Substitutions at the interface between a nanobody and a DUF2846 protein

A protein surface that mixes exposed hydrophobic side chains with charged and amide groups poses two problems at once: a binder must cover the nonpolar parts, and it must replace the hydrogen bonds that the polar parts lose when water is displaced. The site considered here, a set of strands and adjoining loops on a DUF2846 domain-containing protein from Gammaproteobacteria, is of this kind, and the binder is a nanobody. Everything said about binding, structures and outcomes alike, comes from computational prediction and not from measurement.

Target sequence: MTPKHYSLILALTGLISSCALPPIPSPTDNTAIIKLYAQPGRSLMADKLDYNWVNDGRYFEVTEGEHRLSLIFQYDATETTGLFSNNSSNITCIITLNAHFEPNKIYTLEARPLINRSQLLLTHNNQTKVLDSSQVNSNCMPY

Starting nanobody: QVQLQESGGGLVQAGGSLRLSCAASGNISSISTMGWYRQAPGKEREFVAAIFGRRIIKYADSVKGRFTISRDNAKNTVYLQMNSLKPEDTAVYYCASDFREYWGQGTQVTVSS

Backbone model:
């Protein structure tokens, strides 16, 4: 039996779940893309967009206008507590951001730890700014 | 306001299994983190497991490999599957949300020798 070869291959590949993640979308005339960054050893992931769960934690895709972004940021407190720490803690923060976004743009959000909270840096067009505390709330706890 | 309701506790023999559930209701669109804590008689409440967002999970070392946390976001419910139970797992188990801001009333788990 020699059925259409591509049909058999597609069925077999559908049973193997080792495919690479799809590329992050490009912005459009109606959308912006917000990429997420954290320094090595840390993790920053998308949680919710406008109170709705996101499907892909690598980025936000938003329309023009004001949006609420919820993010999960994890880092190891031993990096911030000094040389002799015997009690390393993995710190997890929920960070919320309210901000306006323009379409046809790629933004990058970076999270960095502060004492008992987190800061966000927003980059576009090679310009980086630390976002003001009026736009950003964070709640952090060791686990 | 968020309300948390635990269920699934009970009496089980050592080596057995139980599945706890925590249903969230109220203003749940703003919550991201759910987790389990436990308190044995005469001891302080201790961390067991938590899930942050959709898939970021942490376990206490004492339960790693035996307990599994999961969530069903459509039902706003978090589960704790407890396998290979030991007498030292005997405690009241509490569900908590958003870094321990919201707590359930607790469910008793008793593991007999």
């Amino acid at each position: 039996m020699t059925p259409k070869h591509y049909s058999l291959i597609l069925a077999l590949t559908g049973l193997i779940s080792s495919c690479a993640l799809p590329p992050i979308p490009s912005p459009t005339d109606n959308t912006a893309i917000i990429k997420l960054y954290a320094q090595p050893g840390r993790s920053l992931m998308a949680d919710k967009l406008d109170y709705n769960w996101v499907n892909d934690g690598r980025y936000f895709e938003v329309t023009e206008g004001e949006h609420r972004l919820s993010l999960i940021f994890q880092y190891d407190a031993t990096e911030t507590t000094g040389l002799f720490s015997n009690n390393s803690s993995n710190i997890t923060c929920i960070i919320t951001l309210n901000a306006h976004f323009e379409p046809n743009k790629i933004y990058t959000l970076e999270a960095r730890p502060l004492i008992n909270r987190s800061q966000l840096l927003l980059t576009h067009n090679n310009q980086t700014k630390v976002l003001d505390s009026s736009q950003v709330n964070s709640n952090c706890m060791p686990y | 306001q968020v309300q948390l309701q635990e269920s699934g506790g009970g009496l089980v023999q050592a080596g057995g299994s139980l599945r706890l559930s925590c249903a969230a209701s109220g203003n749940i669109s703003s919550i991201s983190t759910m987790g389990w804590y436990r308190q044995a008689p005469g001891k302080e409440r201790e961390f067991v497991a938590a899930i942050f967002g959709r898939r970021i999970i942490k376990y206490a070392d004492s339960v790693k490999g035996r307990f599994t946390i999961s969530r069903d976001n459509a039902k706003n419910t978090v589960y704790l599957q407890m396998n290979s139970l030991k007498p030292e797992d005997t405690a009241v188990y509490y569900c908590a949300s958003d870094f321990r801001e919201y707590w359930g009333q607790g469910t008793q788990v008793t593991v007999s020798s």

Numbering is sequential along each chain and follows no antibody scheme. In the starting model, the binder's CDR1 hydrogen-bonds to target D47 and K48 and lies against Y51. CDR2 covers target M45, W53, I72, Q74 and T92, while CDR3 reaches target I94 and the C-terminal segment. Each step modifies the best design so far, called the incumbent.

Introducing S29E into the binder leaves its predicted affinity about the same. The glutamate keeps the backbone hydrogen bond to target K48 and adds contact with target Y51, while binder A50 comes against target Y143. These additions bring no evident benefit, and the starting design stays.

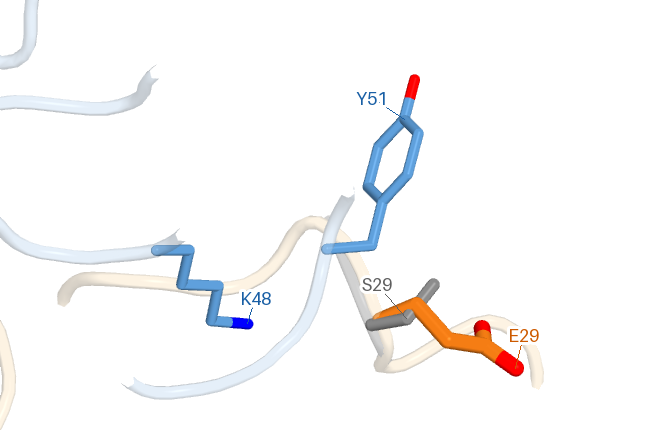
S29E beside target K48 and Y51, with the old side chain in gray, the new one in orange and target residues in blue. In every panel, a dashed line is a polar contact in that particular model; the text goes by what most predictions agree on, which may be fewer bonds.

All told, the F99Y variant is predicted to bind more weakly. The CDR3 phenylalanine rests on target C93, I94, N139, M141 and Y143; tyrosine keeps N139 and M141 and gains C140, but leaves the others. Its hydroxyl may be hard to accommodate in this largely nonpolar patch. Phenylalanine is retained.

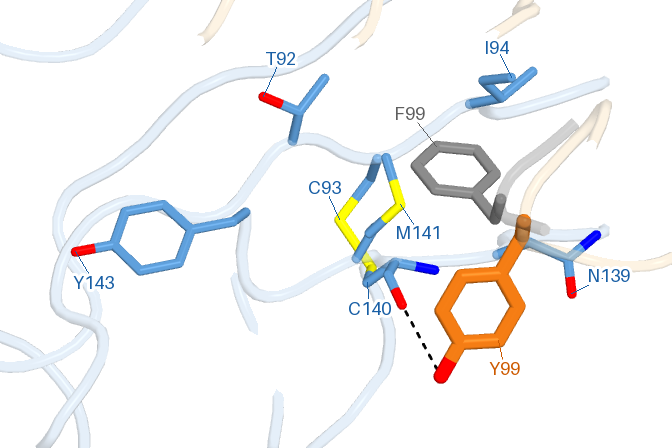
F99Y with target C93, I94, N139, C140, M141 and Y143.

Set against the incumbent, the F52T variant shows far inferior modelled binding. The CDR2 phenylalanine lies across target I72, T92 and Y143, whereas with threonine the complex cannot be placed reliably. A short polar side chain probably cannot cover that surface, and the substitution is dropped.

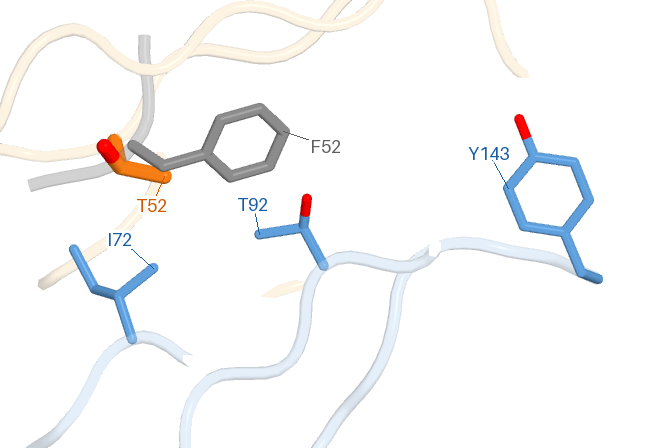
F52T with target I72, T92 and Y143.

The combination S30I/F52K/G53S makes the binder's predicted binding far worse, and no dependable pose emerges. Beforehand, binder S30 touches target Y51, and binder G53 only grazes target D47, W53 and I72. Exchanging the ring at position 52 for a charge is a plausible cause, but the three substitutions cannot be separated, and none is kept.

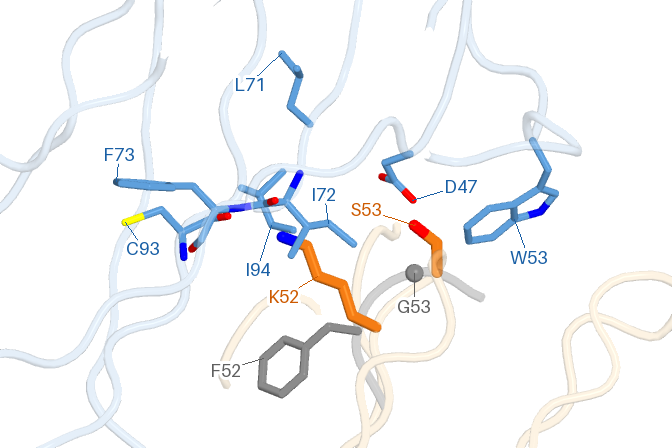
F52K and G53S laid onto the earlier design's pose, near target D47, W53, I72 and I94.

For variant S32G, computed affinity decreases relative to the incumbent. The serine hydrogen-bonds to target D47, and without it the binding geometry is uncertain. Glycine removes a hydroxyl well suited to a carboxylate and may also loosen CDR1, so serine stays.

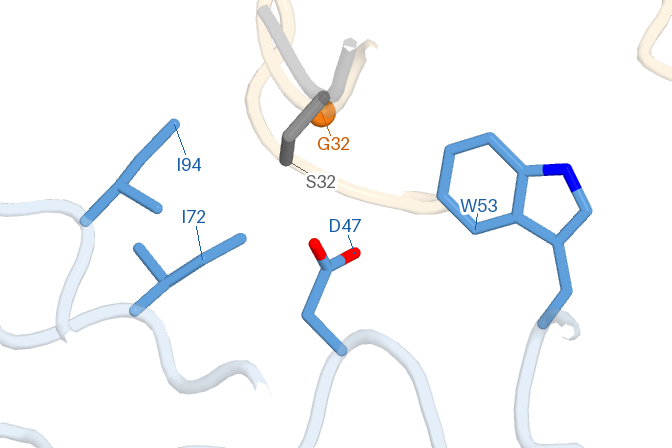
S32G with target D47, W53, I72 and I94.

Carrying R54L, the binder is expected to attach more firmly. The CDR2 arginine lies on target W53 and hydrogen-bonds to the backbone of target V54. Leucine gives up that bond but keeps the tryptophan contact, and the neighboring binder R55 gains a hydrogen bond to the backbone of target N55. Leucine may cover the indole at a lower desolvation cost than arginine. This variant becomes the incumbent.

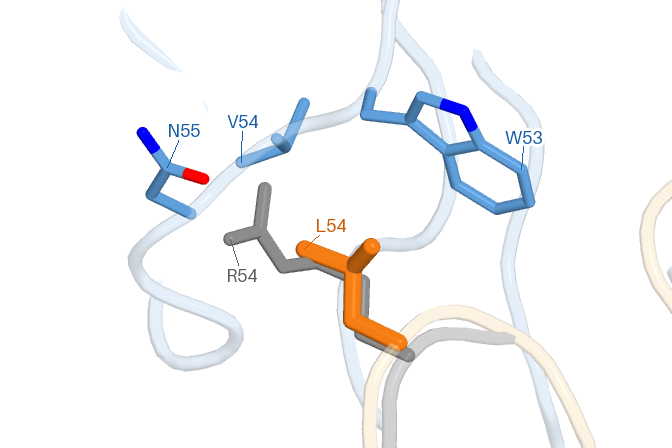
R54L with target W53, V54 and N55.

Introducing T33L raises the predicted affinity. Threonine at this CDR1 position scarcely reaches target I94 and Y143, while leucine settles on target M141, suggesting that a longer nonpolar side chain fills spare room. Binder R100 loses its own contact with that methionine, but binder F99 gains target C140 and binder I56 regains target Q74. T33L is carried forward with R54L.

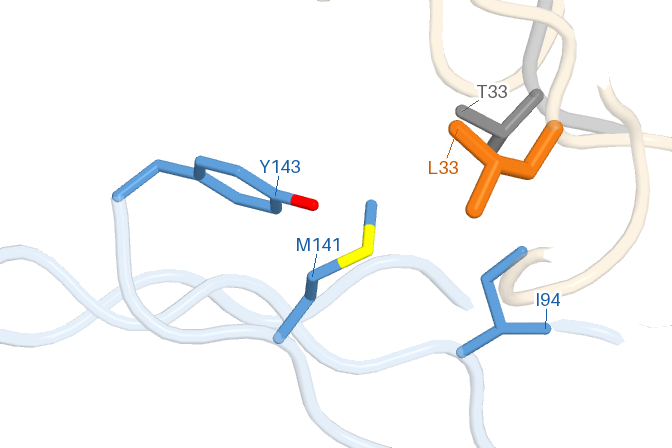
T33L with target I94, M141 and Y143.

Overall, the I56V variant binds more strongly in the prediction. Both side chains at this CDR2 position contact target M45, I72 and Q74, so the contacts do not explain the gain, although the smaller valine may fit with less crowding. I56V joins the incumbent.

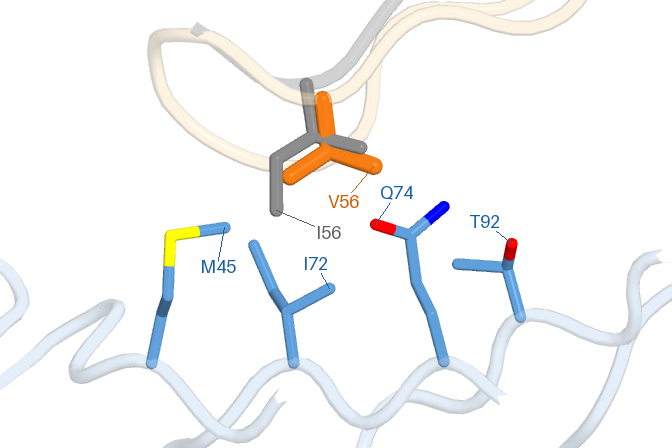
I56V with target M45, I72, Q74 and T92.

When S29E is compared with this newer incumbent, its predicted binding is inferior. Serine now contacts target Y51 as well as making the backbone bond to target K48, so glutamate adds no partner. Elsewhere, binder F52 gains target Y143, while binder K58 loses a hydrogen bond to the backbone of target N90, which may contribute to the decline. The variant is set aside.

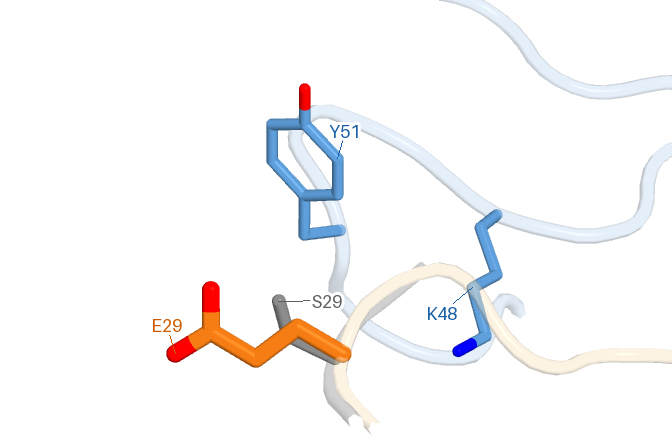
S29E with target K48 and Y51.

The substitution D98E makes the modelled binding worse. The CDR3 aspartate has no stable target contact, and glutamate merely brushes target I94. The cost may arise indirectly: binder F52 trades target M141 for Y143, and hydrogen bonds disappear between binder Y37 and target Y143 and between binder K58 and target N90. The incumbent stands.

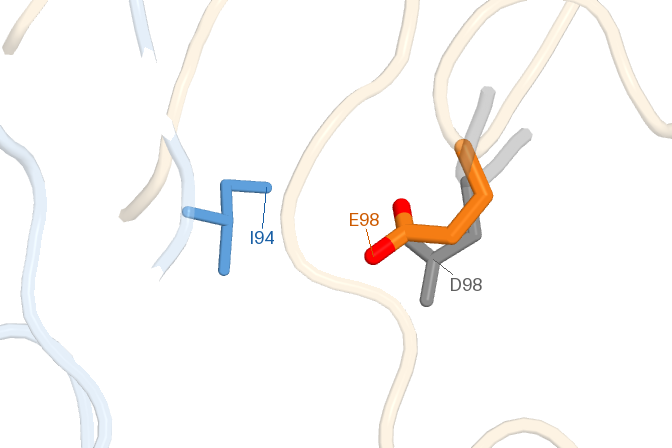
D98E with target I94.

For variant S30D/F52Y/R55K, predicted affinity falls far below the incumbent's, and the model finds no trustworthy arrangement. In the incumbent, binder F52 sits among target I72, T92, I94 and M141, binder S30 touches target Y51, and binder R55 bonds to the backbone of target N55. Burying a hydroxyl at position 52 could be costly, but any of the three changes may contribute, and all are discarded.

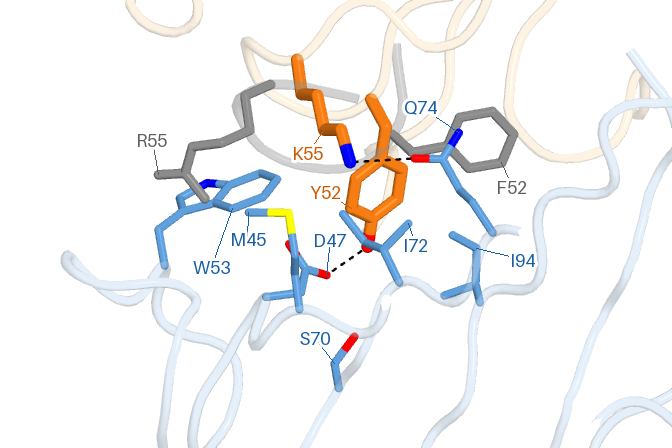
F52Y and R55K with target M45, D47, W53, I72, Q74 and I94.

With I57R, the binder is expected to attach about as firmly as before. Neither side chain at this CDR2 position makes lasting contact with the target, which probably explains why so large a chemical change is tolerated. Isoleucine remains.

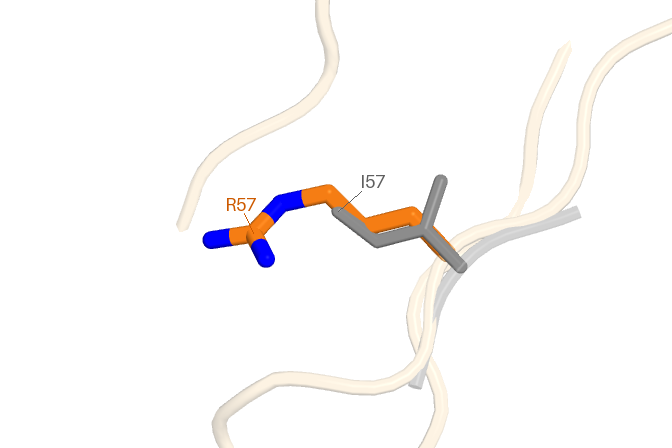
I57R, with no target residue close enough to be drawn.

Introducing I28T keeps the computed affinity roughly level. Isoleucine and threonine both sit in CDR1 at the margin of the interface, in only glancing contact with target K48. The incumbent is unchanged.

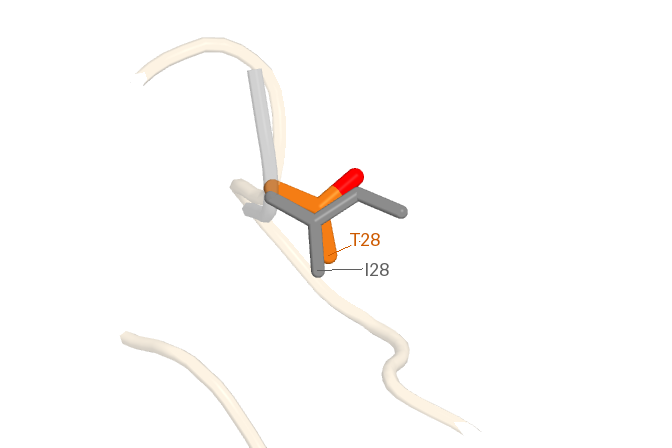
I28T, with no target residue near enough to be shown.

On the whole, the S32V variant is predicted to bind far more weakly, and its pose is unresolved. Like glycine, valine cannot supply serine's hydrogen bond to target D47. The larger penalty may come from pressing a branched nonpolar group against the carboxylate. Serine is again retained.

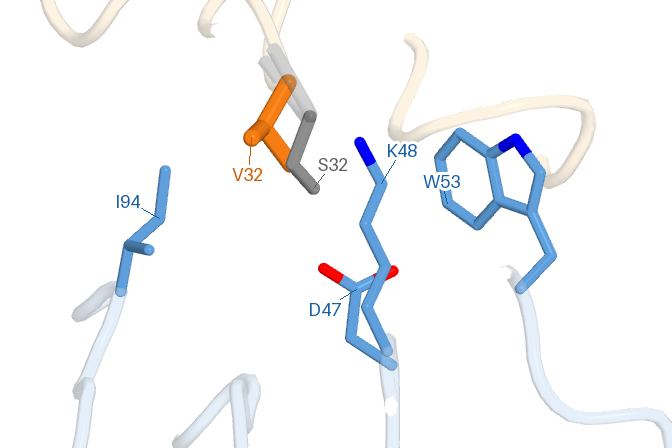
S32V with target D47, K48, W53 and I94.

Against the incumbent, the I28Y variant proves far inferior in modelled binding and is rejected. Tyrosine, like isoleucine, hardly meets target K48, but other contacts shift. Binder S29 leaves target Y51, binder Y37 loses its bond to target Y143, binder F52 exchanges target M141 for Y143, and binder S32 gains target I94. Since threonine is tolerated here, the bulky ring may disturb how CDR1 is seated.

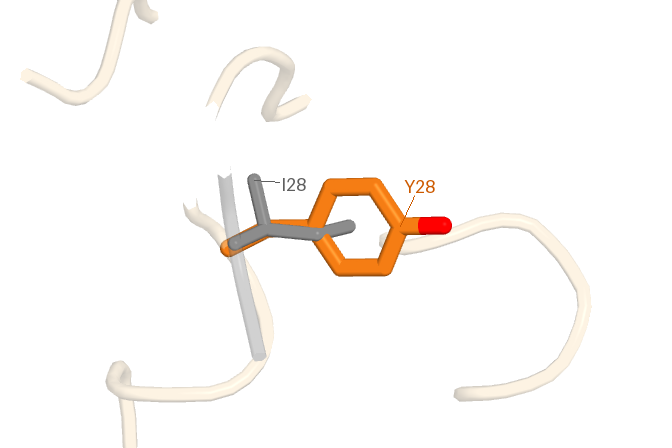
I28Y, with no target residue within drawing range.

The substitution F52W makes predicted binding far worse, leaving no well-defined complex. The space that phenylalanine occupies among target I72, T92, I94 and M141 may not admit an indole. Together with the threonine result, this suggests a requirement for a particular size and shape, and phenylalanine stays.

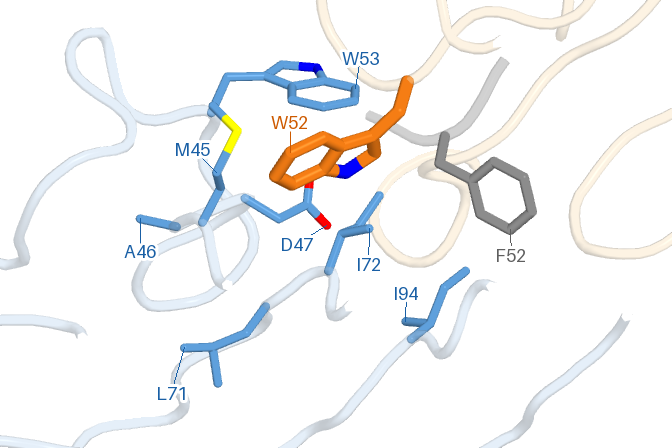
F52W with target M45, D47, W53, I72 and I94.

Carrying I28T/S29E/D98E, the binder is predicted to attach more firmly, and the variant becomes the incumbent. Binder T28 still skims target K48, binder E29 preserves serine's contacts with target K48 and Y51, and binder E98 has no persistent partner. The bond from binder Y37 to target Y143 is lost, so the contacts do not account for the improvement. Singly, on the same incumbent, I28T is neutral and the other two are unfavorable; the gain therefore belongs to the combination.

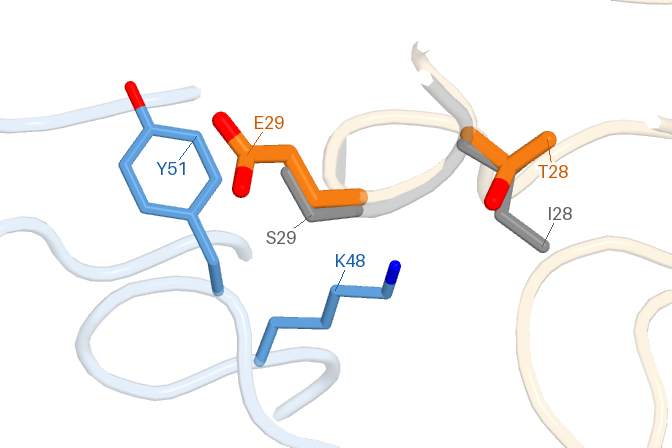
S29E and I28T with target K48 and Y51.

All told, F99Y on this background is predicted to bind more weakly. Phenylalanine contacts target I94, N139, C140 and M141, whereas tyrosine retains only I94 and N139. The lost contacts differ from those in the earlier F99Y step, but both results suggest that the hydroxyl disturbs the ring's placement. The substitution is not adopted.

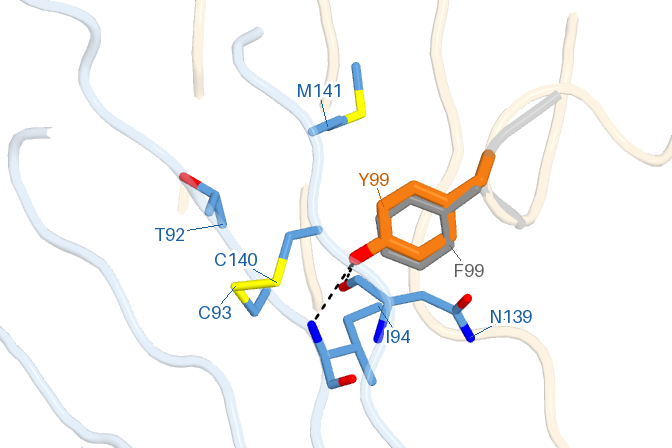
F99Y with target I94, N139, C140 and M141.

The best design overall carries I28T/S29E/T33L/R54L/I56V/D98E. It is predicted to bind far better than the starting nanobody, and its interface is modelled with confidence.

Final sequence: QVQLQESGGGLVQAGGSLRLSCAASGNTESISLMGWYRQAPGKEREFVAAIFGLRVIKYADSVKGRFTISRDNAKNTVYLQMNSLKPEDTAVYYCASEFREYWGQGTQVTVSS

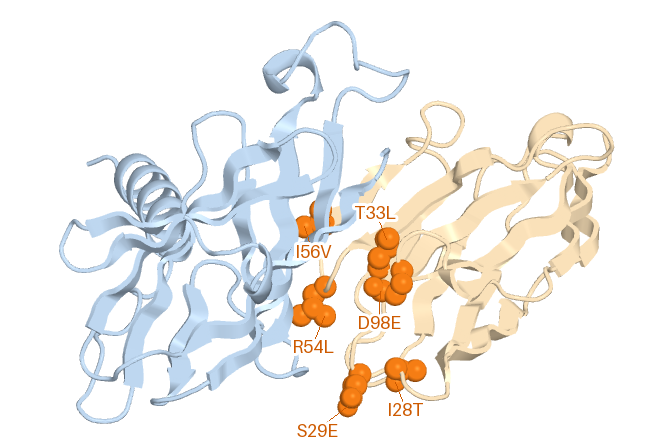
The final complex, with the target in pale blue, the binder in pale orange and side chains that differ from the start as orange spheres.

The predictions favor a binder built around two phenylalanines and a serine: F52 against target I72, T92, I94 and M141; F99 against target I94 and N139 through M141; and S32 hydrogen-bonded to target D47. Around them, aliphatic side chains are preferred, with leucine at binder position 54 on target W53, leucine at 33, and valine at 56 beside target I72 and Q74. Hydrogen bonds involving backbone atoms complete the modelled interface, linking binder E29 and I31 to target K48, binder R55 to target N55, and binder K58 to target N90.

On the binder, the predictions disfavor threonine or tryptophan at 52, tyrosine at 99 or 28, and glycine or valine at 32, while position 57 tolerates arginine without benefit. Glutamates at 29 and 98 are favored only when introduced together with threonine at 28, so substitutions at the edge of this site are best judged in combination as well as singly.